Side-chain preferences of a minibinder against a Caballeronia ATPase

The target was an ATPase from Caballeronia, or possibly a single domain of it. The site ran along one of its helices and took in the preceding loop and a helical stretch near the C-terminus.

Target sequence: MTAQGHPTPISERVRLVIELTRINSEHLRSKSRFAGVEIELESALAASRPEARTSQQVLRIEMLRDELWEADRSLSALEAERARLETALANVEAAARTAHARDSR

Starting binder, 89 residues: MSEEEEEKQERLEELIYFFEGLVKRLREDMEEAKRKGASKSGLKQSVKNALRYLEEELEKIGAPEDSPNVKKLRELQEKLKEIQRELNE

The two are predicted to dock like this:
């Protein structure tokens, strides 16, 4: 029986940790961008009453709202991918546990 | 060198490659989170997972503790513990 050079779930666990760390890194940056845009938007809204805003102020507020929407979409996508990777890691952990319990002779 | 020992060394070298990159990214992200005042919760979880799986991989491979590759991985483990301590400050 020579066919027991098998890929182990352990190597897959390490790879998934690498990918989760990459996703968490992107999520960190997107959270920071979202918070920064929120602060800018609040400042722009507070700078003038709605009825007294110049055209340039209105355009900046709309641009900031668009940027906030884009950052929120990015965060949602990253959170979904993180959840997928977390499920994949849990599945690899479960498979490793099952393989260990079978005990090869 | 036996086939089994060669496989162990290949596994250790693969781990070194991955964990060197992981430590670098976690360090960079920790500095970014500090600069931005951002949440560190994802970083804390990543470091916790990295420490757990590095130790589990080292135990499963079973190479001698005095081998250069194991010593390198123990150095990376210590760097992860440093990052963890800084995140918990």
């Amino acid at each position: 029986m020579t066919a027991q050079g098998h890929p182990t779930p352990i190597s897959e666990r390490v790879r998934l940790v690498i990918e989760l760390t990459r996703i968490n890194s992107e999520h960190l940056r997107s959270k920071s961008r979202f918070a920064g845009v929120e602060i800018e938007l609040e400042s722009a809204l507070a700078a003038s009453r709605p009825e007294a805003r110049t055209s340039q102020q209105v355009l900046r507020i709309e641009m900031l709202r668009d940027e906030l929407w884009e950052a929120d979409r990015s965060l949602s996508a990253l959170e979904a991918e993180r959840a997928r990777l977390e499920t994949a890691l849990a599945n690899v952990e479960a498979a490793a546990r099952t393989a260990h319990a079978r005990d090869s002779r | 060198m036996s086939e089994e020992e060669e496989e162990k060394q290949e596994r250790l070298e693969e781990l070194i490659y991955f964990f060197e990159g992981l430590v670098k990214r976690l360090r960079e992200d920790m500095e970014e989170a500090k600069r931005k005042g951002a949440s560190k919760s994802g970083l804390k979880q990543s470091v916790k997972n990295a420490l757990r799986y590095l130790e589990e991989e080292l135990e499963k491979i079973g190479a001698p503790e005095d081998s250069p590759n194991v010593k390198k991985l123990r150095e990376l483990q210590e760097k992860l513990k440093e990052i963890q301590r800084e995140l918990n400050e």

All the structures and binding effects described here were computed, and none was measured.

In the starting model, the binder's first helix laid L15, F18, L22 and L26 over a patch formed by target V14, I18 and T21, with polar contacts further along. From its second helix, R52 and E56 formed salt bridges with target E93 and R13, respectively. Each candidate was a single mutation of the best design so far, the incumbent, and was judged against it.

The S46->H mutation was predicted to compromise affinity for the target. Serine, on the binder's second helix, had hydrogen-bonded to target N24, whereas the histidine variant could not be placed on the target with confidence. A rigid ring may have fitted poorly there, but no reliable structure supported that reading. The starting design remained the incumbent.

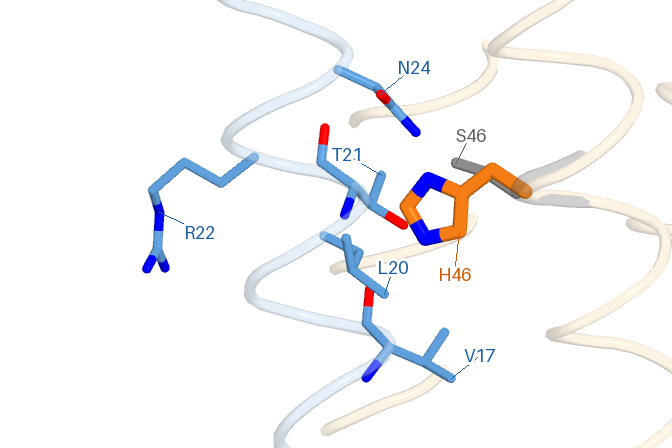
S46->H laid onto the earlier design's pose, with the old side chain gray, the new one orange and target residues, including T21 and N24, blue. These views use one predicted model apiece and draw its polar contacts as dashes; the discussion ignores those that don't recur across predictions.

The binder was next altered by E32->F, and its modelled grip tightened greatly. Glutamate, late in the first helix, had rested against target L28 alone, while phenylalanine also reached target R29 and S32. The broad ring probably buried the leucine and the aliphatic stem of the arginine better than a charged side chain could. This candidate became the incumbent.

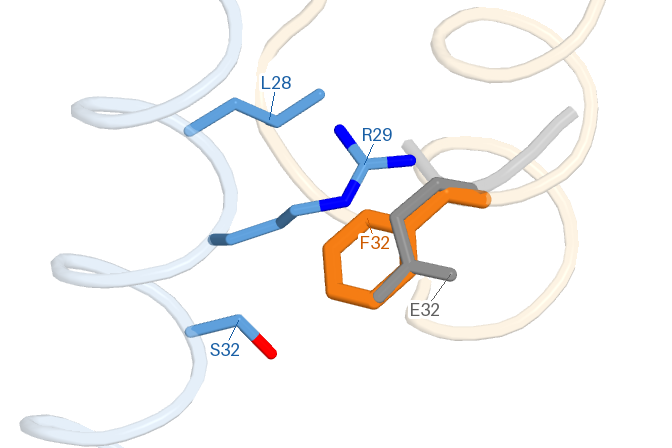
E32->F beside target L28, R29 and S32.

The S39->F variant was expected to bind about as well as the incumbent. Serine, in a binder loop, only grazed target L28, and phenylalanine did no more than brush target L28 and K31. The ring apparently lay too far out to bury much surface, and it was not kept.

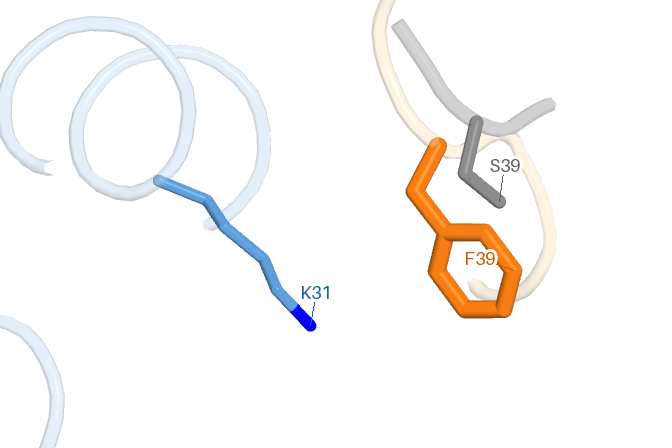
S39->F with target K31.

For F32->Q, the computed verdict was strongly destabilizing for binding. The ring's packing against target L28, R29 and S32 gave way to a complex with no dependable arrangement. Since neutral glutamine fared poorly too, the benefit of phenylalanine probably went beyond removing the original negative charge.

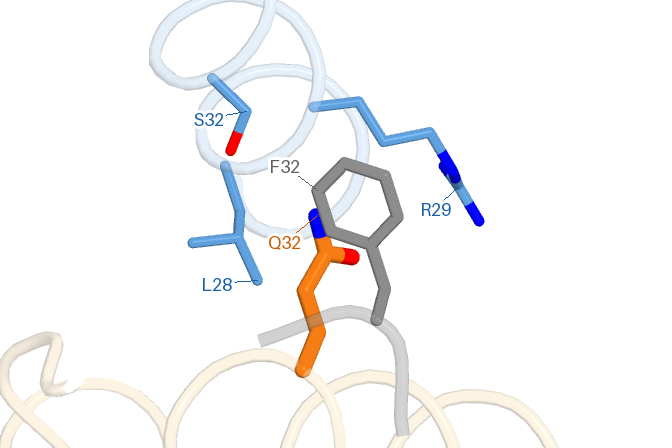
F32->Q beside target L28, R29 and S32.

The E14->Q mutation spared predicted affinity. In these models neither side chain, on the binder's first helix, kept up any contact with the target, so exchanging the acid for an amide had little to act on. The incumbent retained glutamate.

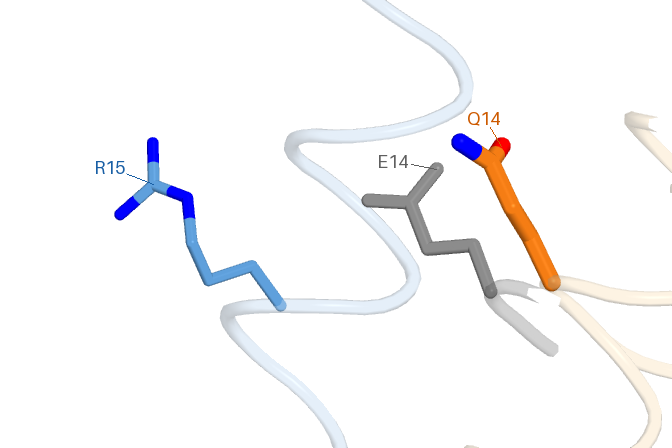
E14->Q with target R15.

With K36->R, the binder's modelled grip stayed about as it was. Lysine, toward the end of the first helix, had skimmed target S32, and arginine formed a hydrogen bond to it. Such a bond at the rim may merely replace one to water, and the mutation was not carried forward.

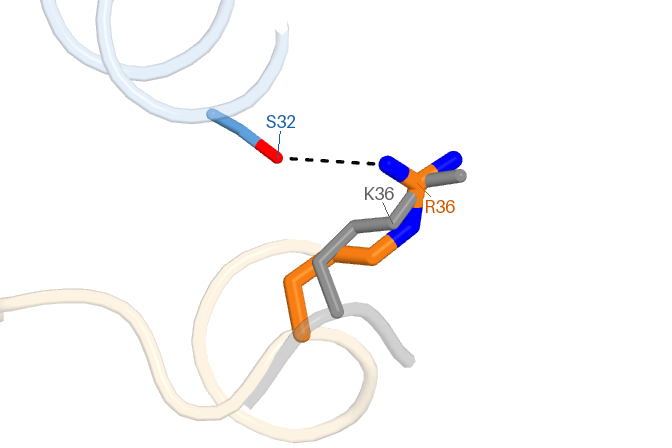
K36->R with target S32.

The R52->S variant was predicted to bind less tightly than the incumbent. Arginine had reached from the second helix to form a salt bridge with target E93, while serine made no lasting contact. The simplest inference was that engaging this carboxylate took the length and positive charge that serine lacked.

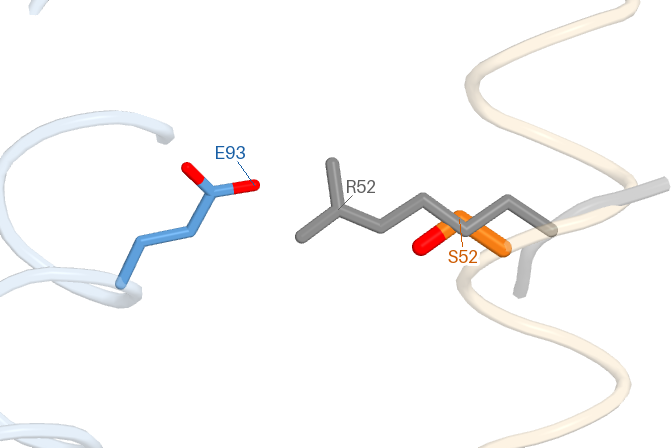
R52->S with target E93.

The prediction for F32->V was a large destabilization of binding. Valine still met target L28 but lost target R29 and S32, and elsewhere binder L22 came away from target I18. Hydrophobicity alone was evidently insufficient. Valine is short and branches close to the backbone, which limits its reach and also suits a helix poorly.

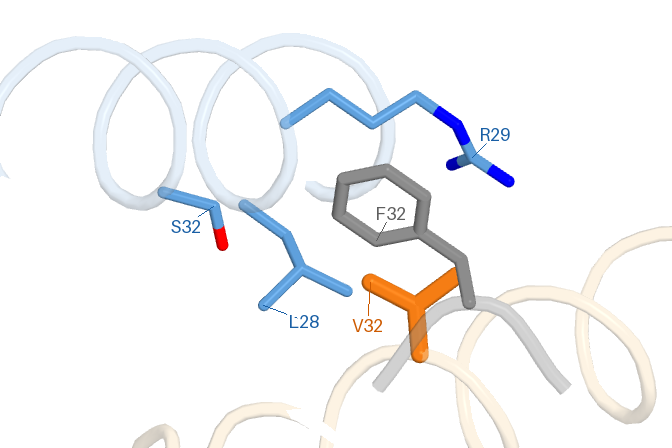
F32->V beside target L28, R29 and S32.

The F32->L mutation compromised predicted affinity, though less severely. Leucine held target L28 and R29 but missed target S32. Elsewhere, binder R25 gained a hydrogen bond to target S25, and binder R52 came near the like charge of target R13. Those shifts complicated the comparison, but the order of phenylalanine, leucine and valine followed how much of the patch each covered. The incumbent kept F32.

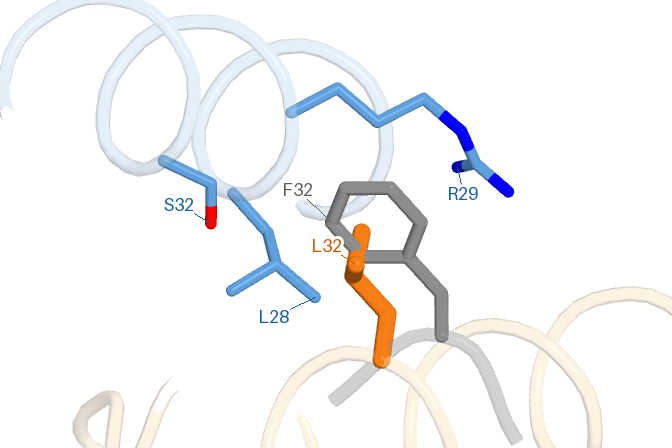
F32->L beside target L28, R29 and S32.

Altering the binder by L22->D left its computed grip essentially unchanged. Leucine, in the middle of the first helix, had lain against target I18 and T21. Aspartate preserved those contacts and added a hydrogen bond to the threonine, which may have offset the cost of putting a charge beside nonpolar surface. Leucine stayed.

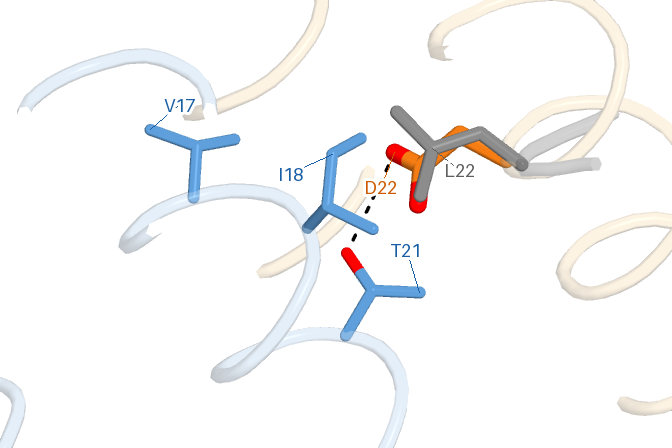
L22->D with target V17, I18 and T21.

The F18->H variant was expected to bind more tightly than the incumbent. Phenylalanine, on the first helix, had contacted target V14 and I18. Histidine kept target I18 and exchanged V14 for I10, in the target's loop, while binder E14 settled against target P9 and I10. The smaller side chain may have let this part of the helix engage the loop more closely. The candidate became the incumbent, carrying F18->H/E32->F.

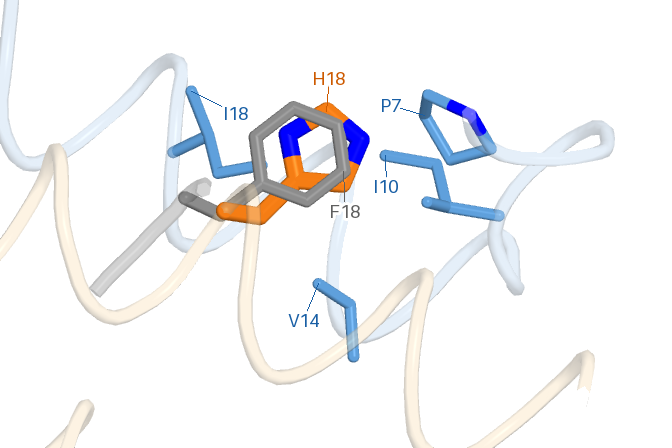
F18->H among target P7, I10, V14 and I18.

For E14->L, the computed verdict was neutral for binding. Binder E14 now lay along target T8, P9 and I10 and hydrogen-bonded to the backbone of that isoleucine. Leucine retained only the packing with target P9 and I10. Its nonpolar surface perhaps made up for the lost bond, but it did not displace glutamate.

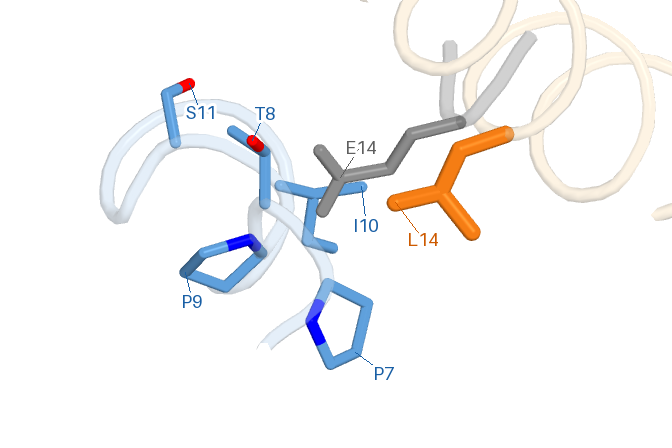
E14->L beside target residues P7 through S11.

The Y53->A mutation boosted predicted affinity. Tyrosine, on the second helix, had touched target R13, V17, L89 and E93 and hydrogen-bonded to the last of these, whereas alanine touched only R13. Around it, binder N49 gained contact with target L89, and binder E56 lay against target R13 and hydrogen-bonded to target H100. The salt bridges from binder E56 and E57 to target R13 disappeared, as did the contact between binder E14 and target P9.

With so much lost, the contacts did not readily explain the gain, although removing the bulky ring may have allowed the helix to seat more comfortably. The new incumbent carried F18->H/E32->F/Y53->A.

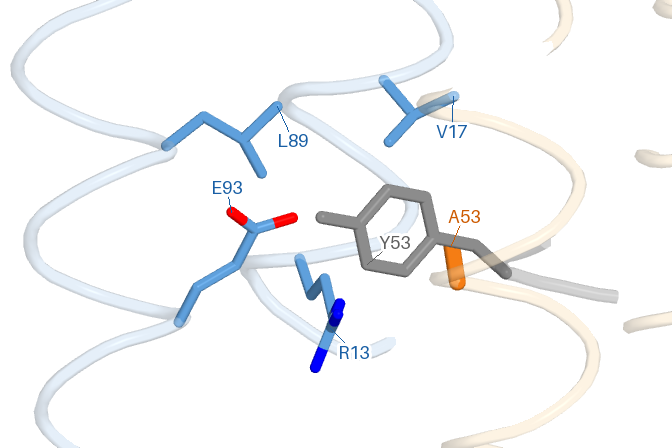
Y53->A among target R13, V17, L89 and E93.

The binder was then altered by E59->Q, which kept its modelled grip much as it was. Glutamate, late in the second helix, had made only glancing contact with target H100, and glutamine had no consistent partner. The charge seemed to matter little at this edge, and the incumbent stood.

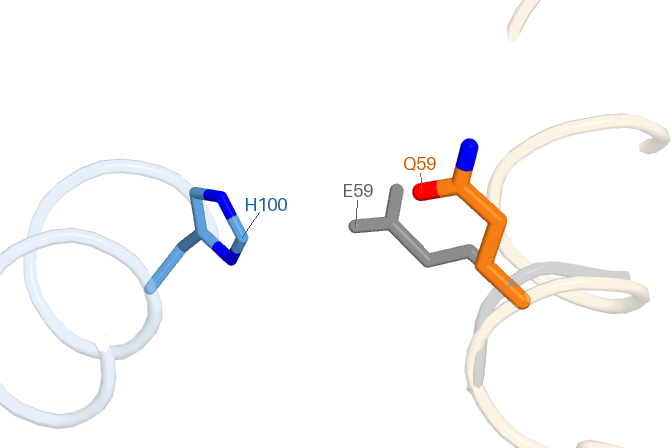
E59->Q with target H100.

The H18->V variant was predicted to bind about as well as the incumbent. Valine met target I10 and I18 just as histidine had, although binder F19 lost contact with target V14. This suggested that histidine's advantage over phenylalanine had more to do with smaller size than with imidazole chemistry. Histidine was retained.

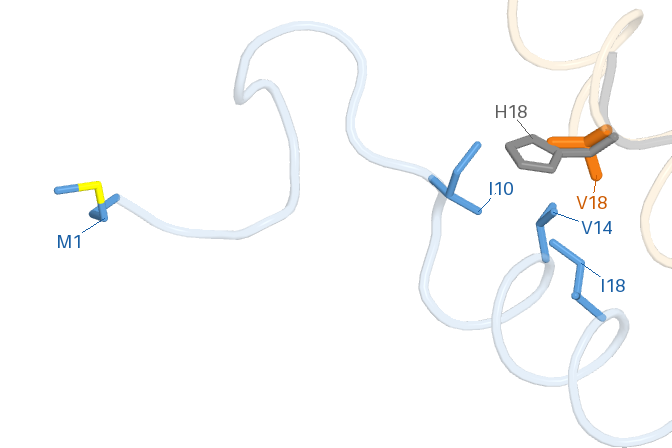
H18->V with target I10, V14 and I18.

S46->Q came out neutral for binding in the prediction. In the incumbent, serine touched target T21 and hydrogen-bonded to target N24. Glutamine spread across target L20, T21 and N24 without that bond, and the backbone of binder G42 also lost its bond to target N24. A flexible side chain could apparently trade hydrogen bonding for packing where histidine, in an earlier background, had not. Serine stayed.

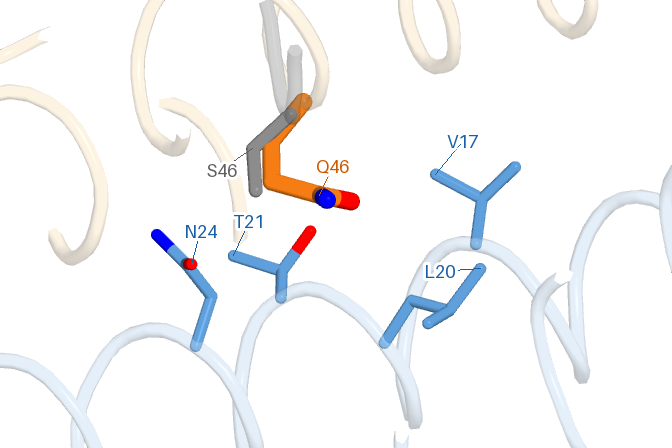
S46->Q among target V17, L20, T21 and N24.

The Y17->W mutation made little difference to computed affinity. Neither aromatic residue at this first-helix position engaged the target persistently, so the larger ring presumably had nothing further to bury. It was not adopted.

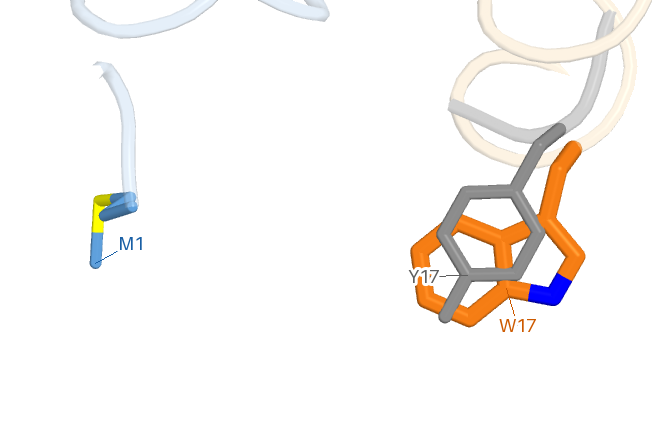
Y17->W with target M1.

After R25->D, the binder's predicted grip was much the same. Arginine, on the first helix, had leaned on target T21 and hydrogen-bonded to target S25. Aspartate maintained neither interaction, and binder E14 also parted from target I10. The contacts did not explain why these losses cost so little, and the incumbent was unchanged.

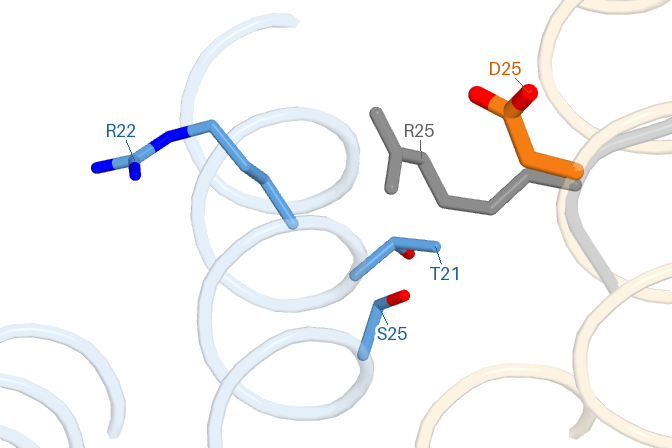
R25->D with target T21, R22 and S25.

The best design overall was therefore F18->H/E32->F/Y53->A, which ranked far above the start in predicted binding and had a confidently modelled interface.

Final sequence: MSEEEEEKQERLEELIYHFEGLVKRLREDMEFAKRKGASKSGLKQSVKNALRALEEELEKIGAPEDSPNVKKLRELQEKLKEIQRELNE

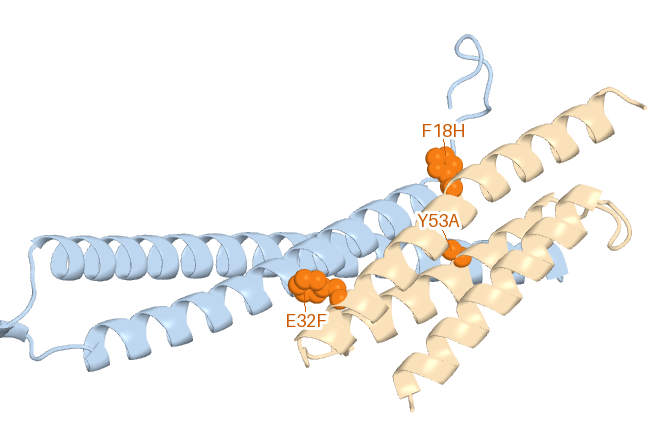
The whole final complex, with the target pale blue, the binder pale orange and the side chains of F18->H/E32->F/Y53->A as orange spheres.

Above all, the predictions favored a large, flat hydrophobic side chain at binder position 32, spanning target L28, R29 and S32. They also preferred something smaller than phenylalanine at binder position 18, with histidine or valine against target I10 and I18. On the second helix, they favored alanine over tyrosine at 53, and a long, positive arginine at 52 to pair with target E93.

In the middle of the final interface, binder L22 and L26 covered target T21, while binder D29 hydrogen-bonded to target S25 and formed a salt bridge with target R29. Binder L26 and D29 were never varied, so their importance was untested, and positions 22 and 25 each tolerated aspartate. Serine or glutamine served at binder position 46, beside target N24.

The choices to avoid in the binder, by these predictions, were polar or smaller aliphatic residues at 32, histidine at 46 and shortening R52 to serine. The mutations tried at peripheral binder positions 14, 17, 36, 39 and 59 brought no clear benefit. On the whole, the models favored side chains sized to their patch of the target, and an added contact or hydrogen bond did not by itself mean tighter predicted binding.